Interviewer: The target is a DUF4268 domain-containing protein from Phyllobacteriaceae.

Target sequence: MNTIFDISPRTAAEFDDDSFWKVLEERHPEERGRRAAKSKFYWQRSLPQVDLVVTMYVSPDKDRCGVFLGRNEKLGAVDVAERVRPHAVRLSEMLKLDPAVSSAEFPFMSEWQVNCFAADNWPAMSDWLTTEASRFERALVGLAV

Starting binder: MTRQQKFVRLAAENPDMPLDELAERFAREYYPDVAKNSGLYAFMKRELKEDYDAYLAEVRRQQ

The two are predicted to dock like this:
Amino acid sequence: MNTIFDISPRTAAEFDDDSFWKVLEERHPEERGRRAAKSKFYWQRSLPQVDLVVTMYVSPDKDRCGVFLGRNEKLGAVDVAERVRPHAVRLSEMLKLDPAVSSAEFPFMSEWQVNCFAADNWPAMSDWLTTEASRFERALVGLAV
Amino acid sequence: MTRQQKFVRLAAENPDMPLDELAERFAREYYPDVAKNSGLYAFMKRELKEDYDAYLAEVRRQQ
């Protein structure tokens, strides 16, 4: 039997997500009316003008948070990569995507390395996530994606 | 148990299962509303691949 290695006590299961997302909601109350979906580790903002979503996520066990483009489920199974393909060069220029984070599978993602367990970081994390989501939204709307 | 610990346990219980199949099985249990052709699914696979690589590295270190 293979040994499962011991993981640091700082784990994703110990992240107080309810408190983190409450900080985000208090600082950015408009996000409540725009929420397409939420779970322990992500909050999806609806982008109605382009029928997409932006996912704001936290990965506490990896000391990072970020945003990425997703699809609006009401449009069916449209592949986000296919949807944005005509605009990919321009979007990459506008968003200044980090090639170490982005890939063909994940072309439109922005990420910040930050200690998610330090509650003192939560205001900055919530502001960064919502600002990045807005930056993605403006680019998509500006190009009429 | 953490997401990493749960995924590593699933991998250990299914040593011949490819990573894509492990991720899909894990996704059905822990993220049942995630569409396979979505940015969220691709994100999840990246997170789990990192967990899997860490597991393999630790197994080698202990042997």
């Amino acid at each position: 039997m293979n040994t499962i290695f011991d993981i640091s006590p700082r784990t994703a299961a110990e992240f107080d997500d309810d408190s983190f997302w409450k900080v985000l909601e208090e600082r950015h109350p408009e996000e409540r009316g725009r929420r397409a979906a939420k779970s322990k580790f992500y909050w999806q903002r609806s982008l109605p003008q382009v029928d997409l979503v932006v996912t704001m996520y936290v990965s506490p066990d990896k000391d990072r948070c970020g945003v990425f483009l997703g699809r609006n489920e009401k449009l069916g199974a449209v592949d986000v990569a296919e949807r944005v393909r005509p605009h990919a060069v321009r979007l990459s220029e506008m968003l200044k995507l980090d090639p170490a984070v982005s890939s063909a599978e994940f072309p439109f993602m922005s990420e910040w390395q930050v200690n998610c367990f330090a509650a003192d970081n939560w205001p900055a994390m919530s502001d960064w996530l919502t600002t990045e989501a807005s930056r993605f939204e403006r680019a998509l709307v500006g190009l009429a994606v | 148990m953490t997401r990493q610990q749960k995924f590593v346990r699933l991998a250990a219980e299914n040593p011949d299962m490819p990573l894509d199949e492990l991720a899909e099985r894990f996704a059905r249990e822990y993220y049942p509303d995630v569409a396979k052709n979505s940015g969220l699914y691709a994100f999840m696979k990246r997170e789990l691949k990192e967990d899997y690589d860490a597991y393999l590295a630790e197994v080698r270190r202990q042997q």

All structures and binding effects here are computed predictions, untested by experiment.

The first mutation is Y to R at position 31, a binder loop site with no steady target contact. Characterise the binding outcome.

Designer: Predicted binding is about unchanged. R31 only grazes target Y42, apparently adding little, so the starting binder remains the parent sequence.

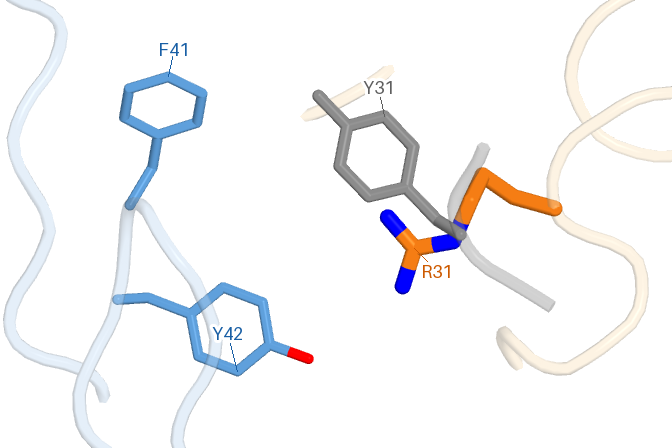
Y to R at position 31 near target F41 and Y42, with the old side chain gray, the new orange and target residues blue. Only one of the repeated predictions is pictured each time, with dashes for its possible hydrogen bonds; the discussion ignores those that don't recur across predictions.

Interviewer: In helix 1, binder K6 has no lasting contact. Does K to R at position 6 gain or lose affinity?

Designer: Neither; predicted affinity is conserved. Arginine keeps the positive charge and likewise finds no steady partner.

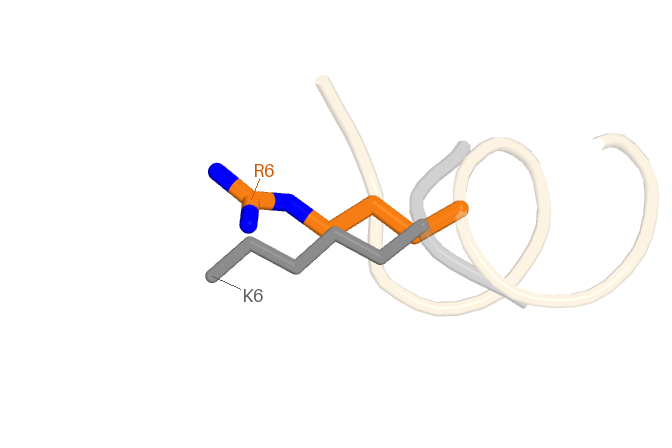
K to R at position 6, with no target residue close enough to draw.

Interviewer: Binder Q5 also lacks a partner. Is Q to G at position 5 harmful or helpful?

Designer: Roughly neutral in the model. Glycine stays unengaged, and although binder L40 gains contact with target E73, the parent sequence stays.

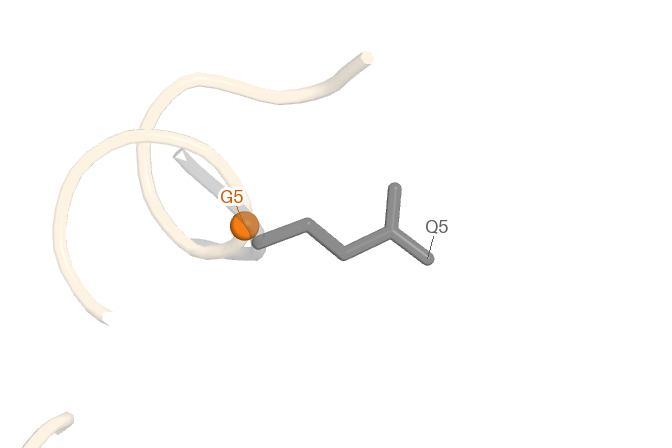
Q to G at position 5, with the old binder laid onto the new pose and no target residue near enough to draw.

Interviewer: In helix 4, binder D51 forms a salt bridge with target K62 but lies near the negative target D61. How would you describe the impact of D to Q at position 51?

Designer: Negative, the prediction suggests. The mutant cannot be placed reliably on the target. Losing the salt bridge may cost more than easing the repulsion saves.

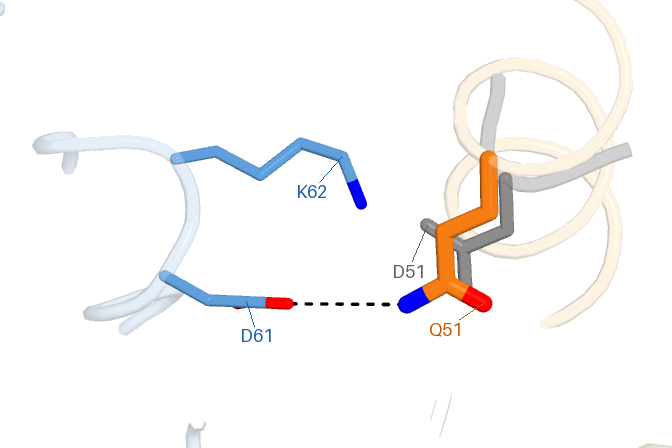
D to Q at position 51, beside target D61 and K62.

Interviewer: Binder A42, in the same helix, rests against target F106. Characterise the outcome of A to L at position 42.

Designer: Essentially unchanged binding is predicted. Leucine reaches target E105 as well as F106 and the binder shifts, so extra bulk seems merely tolerated.

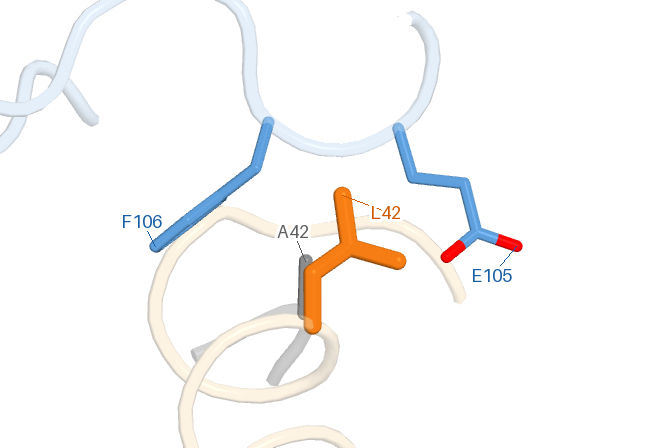
A to L at position 42, beside target E105 and F106.

Interviewer: Binder E47, in helix 4, hydrogen-bonds to target S59, leans on K62 and pairs with R64. Does E to R at position 47 gain or lose affinity?

Designer: It loses predicted affinity, and no dependable bound arrangement emerges. Reversing the charge probably sets arginine against the positive target K62 and R64.

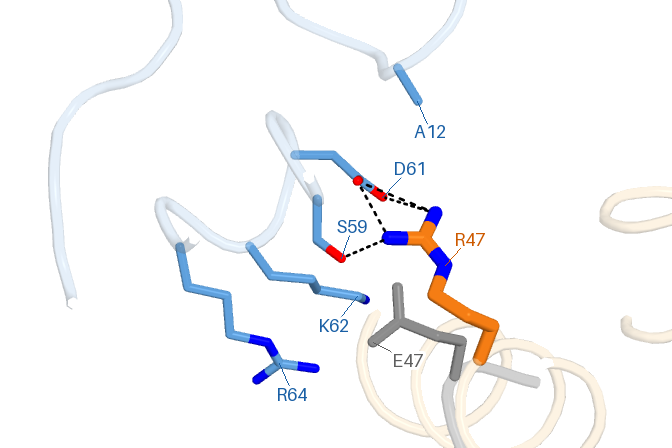
E to R at position 47, with target S59, D61, K62 and R64.

Interviewer: Binder L40, early in helix 4, touches target Y42 and F68. Is L to W at position 40 harmful or helpful?

Designer: Neither, by the prediction. Tryptophan keeps both contacts and adds target T55 as the binder moves. There appears to be room for a large ring, but no reward.

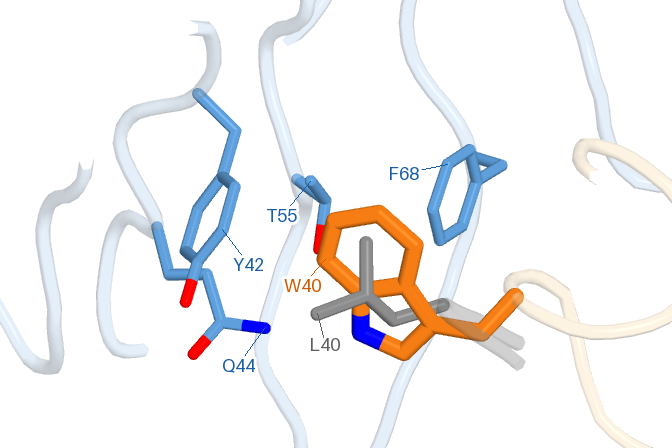
L to W at position 40, with target Y42, Q44, T55 and F68.

Interviewer: Neighbouring binder G39 only brushes target F68, L69 and F106. What is the impact of G to I at position 39?

Designer: Most likely negligible, as modelled. Isoleucine settles against target F68 and F106, and a shift brings binder Y55 and E58 onto target I4. Added hydrophobic contact alone seems insufficient.

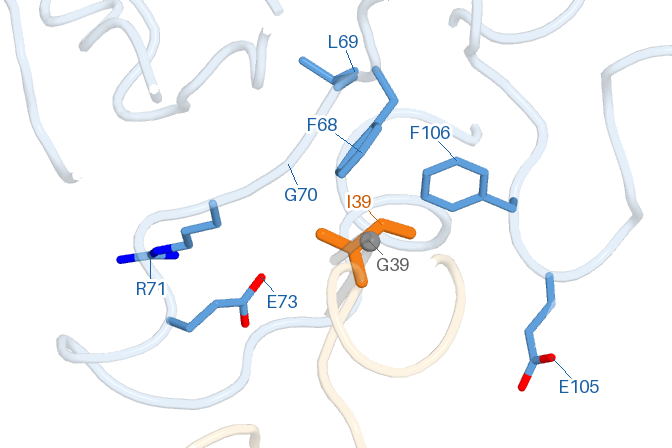
G to I at position 39, with target F68, L69 and F106 among its neighbours.

Interviewer: Binder R9, in helix 1, has no regular target partner. Characterise the outcome of R to Y at position 9.

Designer: Computed binding is about the same. The binder repositions, but tyrosine finds no partner either. The parent sequence is still the starting one.

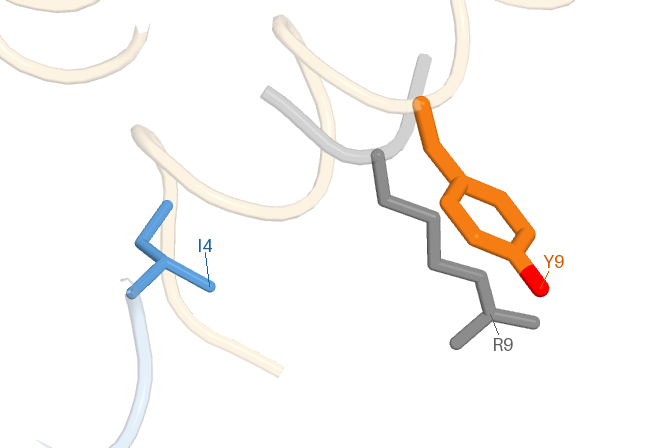
R to Y at position 9, near target I4.

Interviewer: Back to binder G39, which skims target F68, L69 and F106. Does G to Q at position 39 gain or lose affinity?

Designer: It gains a great deal of predicted affinity and becomes the parent sequence. Glutamine lies against target F68 and F106 and hydrogen-bonds to the backbone of L69, while its own backbone bonds to target E73. Isoleucine reaches the same rings without benefit, so the polar amide probably makes the difference. The binder also shifts, its Q4 engaging target D61 and its K6 pairing with target E14, while like-charge encounters at binder R46 and D51 disappear.

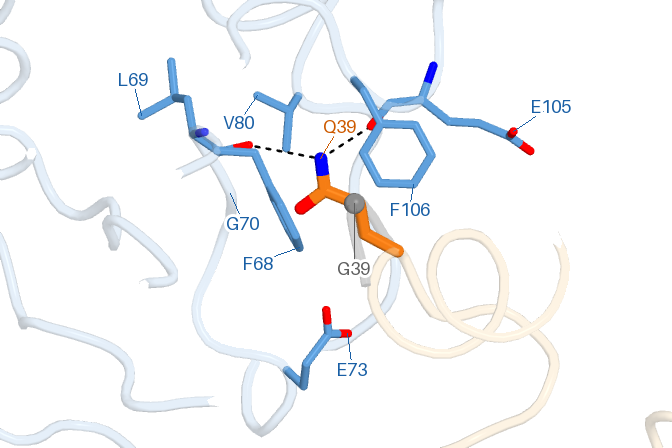
G to Q at position 39, with target F68, L69, E73 and F106.

Interviewer: With binder Q39 holding those rings and backbone, is Q to Y at position 39 harmful or helpful?

Designer: Harmful, in the prediction. Tyrosine touches target V80 instead and gives up the hydrogen bonds. Its rigid ring may not fit where glutamine does.

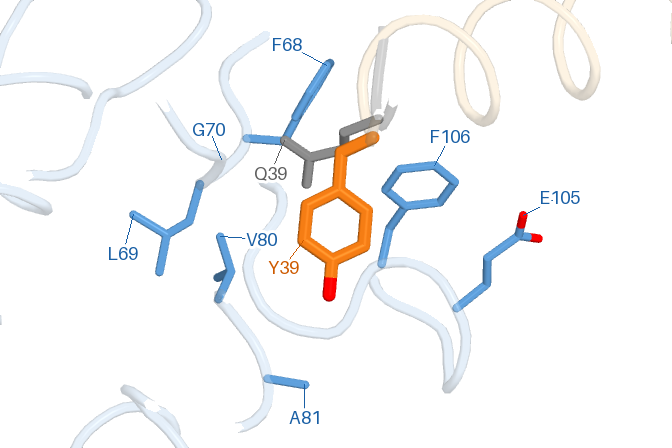
Q to Y at position 39, with target F68, L69, V80 and F106.

Interviewer: Binder E47 still engages target S59, K62 and R64. How would you describe the impact of E to S at position 47?

Designer: Strongly negative, the model suggests. Serine scarcely reaches target K62 and R64, and the shifted binder loses its links from Q4 to target D61 and from K6 to target E14. Serine probably lacks both the length and the charge to anchor here.

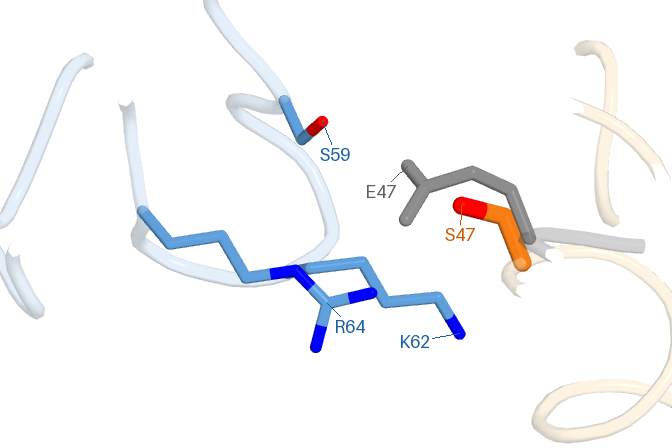
E to S at position 47, with target S59, K62 and R64.

Interviewer: Next door, binder R46 lies against target F106 and M109. Characterise the outcome of R to H at position 46.

Designer: Severely impaired binding is predicted. Histidine only grazes target F106, and binder A42 loses that ring too. Arginine's long, flexible chain probably supplies packing that histidine cannot.

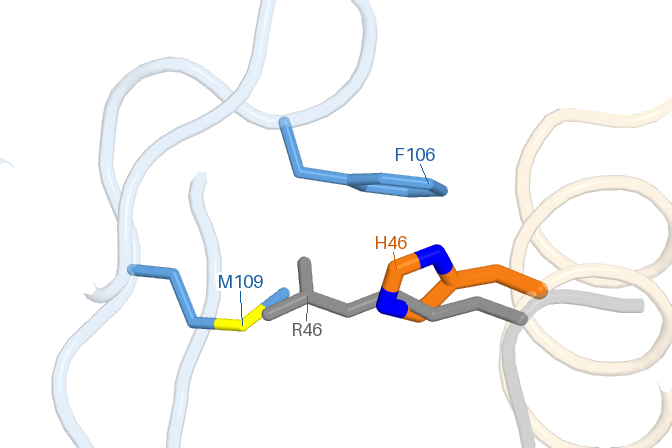
R to H at position 46, beside target F106 and M109.

Interviewer: Binder Y30, in helix 2, makes marginal contact with target K40. Does Y to E at position 30 gain or lose affinity?

Designer: It gains predicted affinity, and this mutant becomes the parent sequence. E30 has no steady target contact, so no direct interaction explains the gain. Elsewhere, binder R3, V34 and L40 pick up target F41, Y42 and Q44, respectively, while some contacts go, including binder Q39's bond to target L69. The benefit may be indirect.

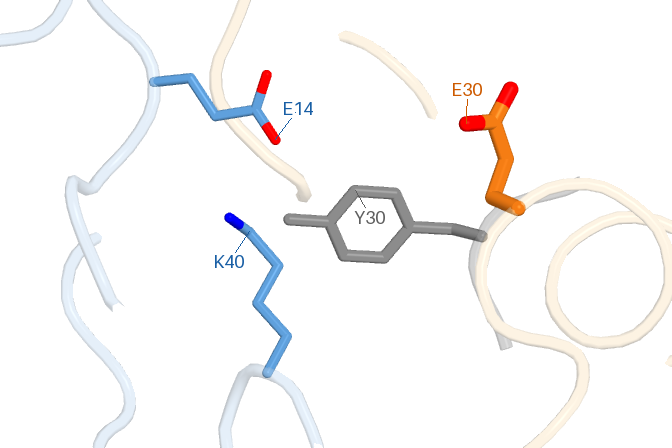
Y to E at position 30, near target E14 and K40.

Interviewer: Binder V59, late in helix 4, has no persistent target contact. Is V to F at position 59 harmful or helpful?

Designer: Very harmful, as predicted: the mutant has no reliable placement on the target. The contacts don't explain this, though a bulky ring might disturb the binder's own fold.

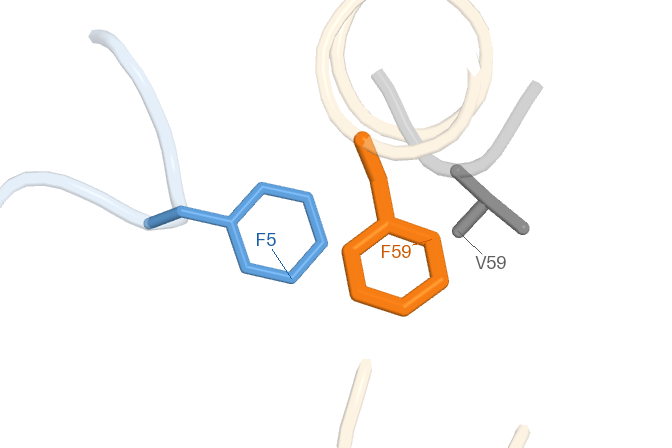
V to F at position 59 near target F5, with the mutant laid onto the parent's pose.

Interviewer: In helix 3, binder V34 now sits against target Y42. What is the impact of V to Q at position 34?

Designer: It is expected to be strongly negative. Glutamine only skims target S39 and Y42, and binder R3, Q4 and L40 each lose packing. A compact nonpolar side chain seems to suit that ring better.

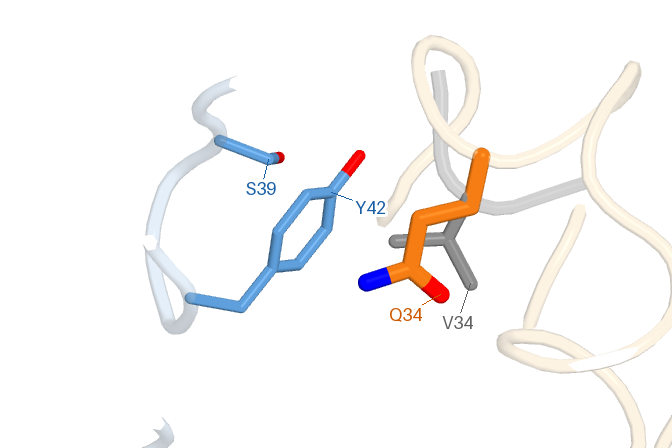
V to Q at position 34, beside target S39 and Y42.

Interviewer: Binder Q39 now touches target F68 and G70 and hydrogen-bonds to the backbone of R71. Characterise the outcome of Q to G at position 39.

Designer: Predicted binding is greatly impaired. Glycine makes only glancing contact with target F68, E73 and F106. This reversal supports the idea that glutamine helps by combining packing with a bond to the target's backbone.

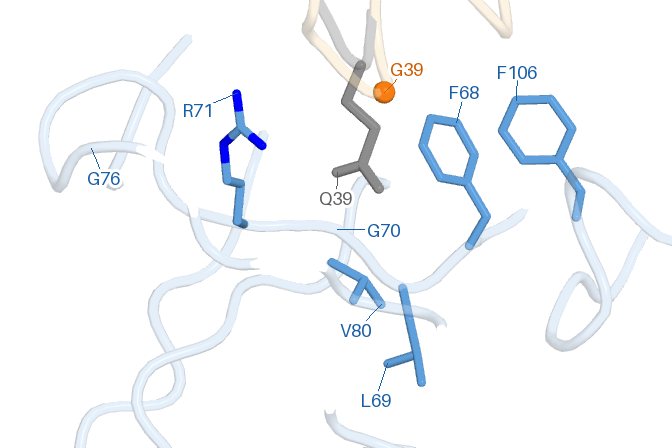
Q to G at position 39, with target F68, G70, R71 and F106.

Interviewer: Binder E47 retains its hold on target S59, K62 and R64. Does E to Y at position 47 gain or lose affinity?

Designer: It loses much of its predicted affinity. The binder shifts, and tyrosine touches all three and hydrogen-bonds to target S59 and E111, but the salt bridge to target R64 is gone. Arginine, serine and tyrosine all remove the negative charge, which is probably what matters.

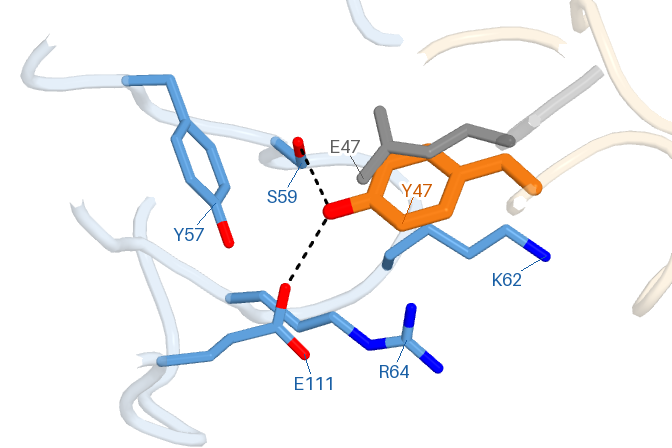
E to Y at position 47, with target S59, K62, R64 and E111.

Interviewer: Binder N37, in the loop before helix 4, lightly brushes target Q44 and E73. Is N to L at position 37 harmful or helpful?

Designer: Very harmful in the model, with no trustworthy bound arrangement. Such faint contacts don't account for that. Asparagine may support a turn that leucine adopts poorly.

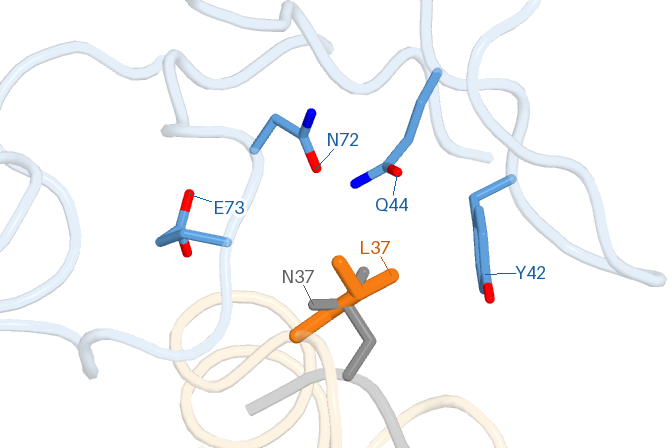
N to L at position 37, with target Y42, Q44, N72 and E73.

Interviewer: Which design comes out best overall?

Designer: The one carrying G to Q at position 39 and Y to E at position 30. It is predicted to bind far better than the start, with a confidently modelled interface.

Final binder: MTRQQKFVRLAAENPDMPLDELAERFAREEYPDVAKNSQLYAFMKRELKEDYDAYLAEVRRQQ

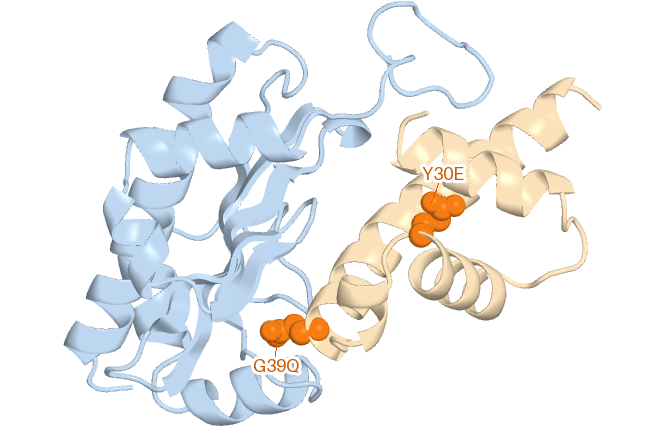
The final complex, with the target pale blue, the binder pale orange and the side chains that differ from the start as orange spheres.

Interviewer: What does this target want from a binder?

Designer: The predictions favor an interface carried by helix 4. Binder F43 lies among target Y42, Y57, F68, F106 and M109, although no mutant tests it. Around it, they favor glutamine at binder position 39 for packing and backbone hydrogen bonding, a long arginine at 46, and nonpolar residues at 40 and 42, where extra bulk adds little. Facing target K62 and R64, they favor negative charge, from binder E47 and D51.

Outside that helix, they favor valine at binder position 34 against target Y42, and glutamate over tyrosine at 30. They argue against removing the acids at 47 and 51, shortening 46, making 34 polar, or using glycine or tyrosine at 39. They also favor keeping binder N37 and V59, which show that a position with little target contact is not necessarily free to change.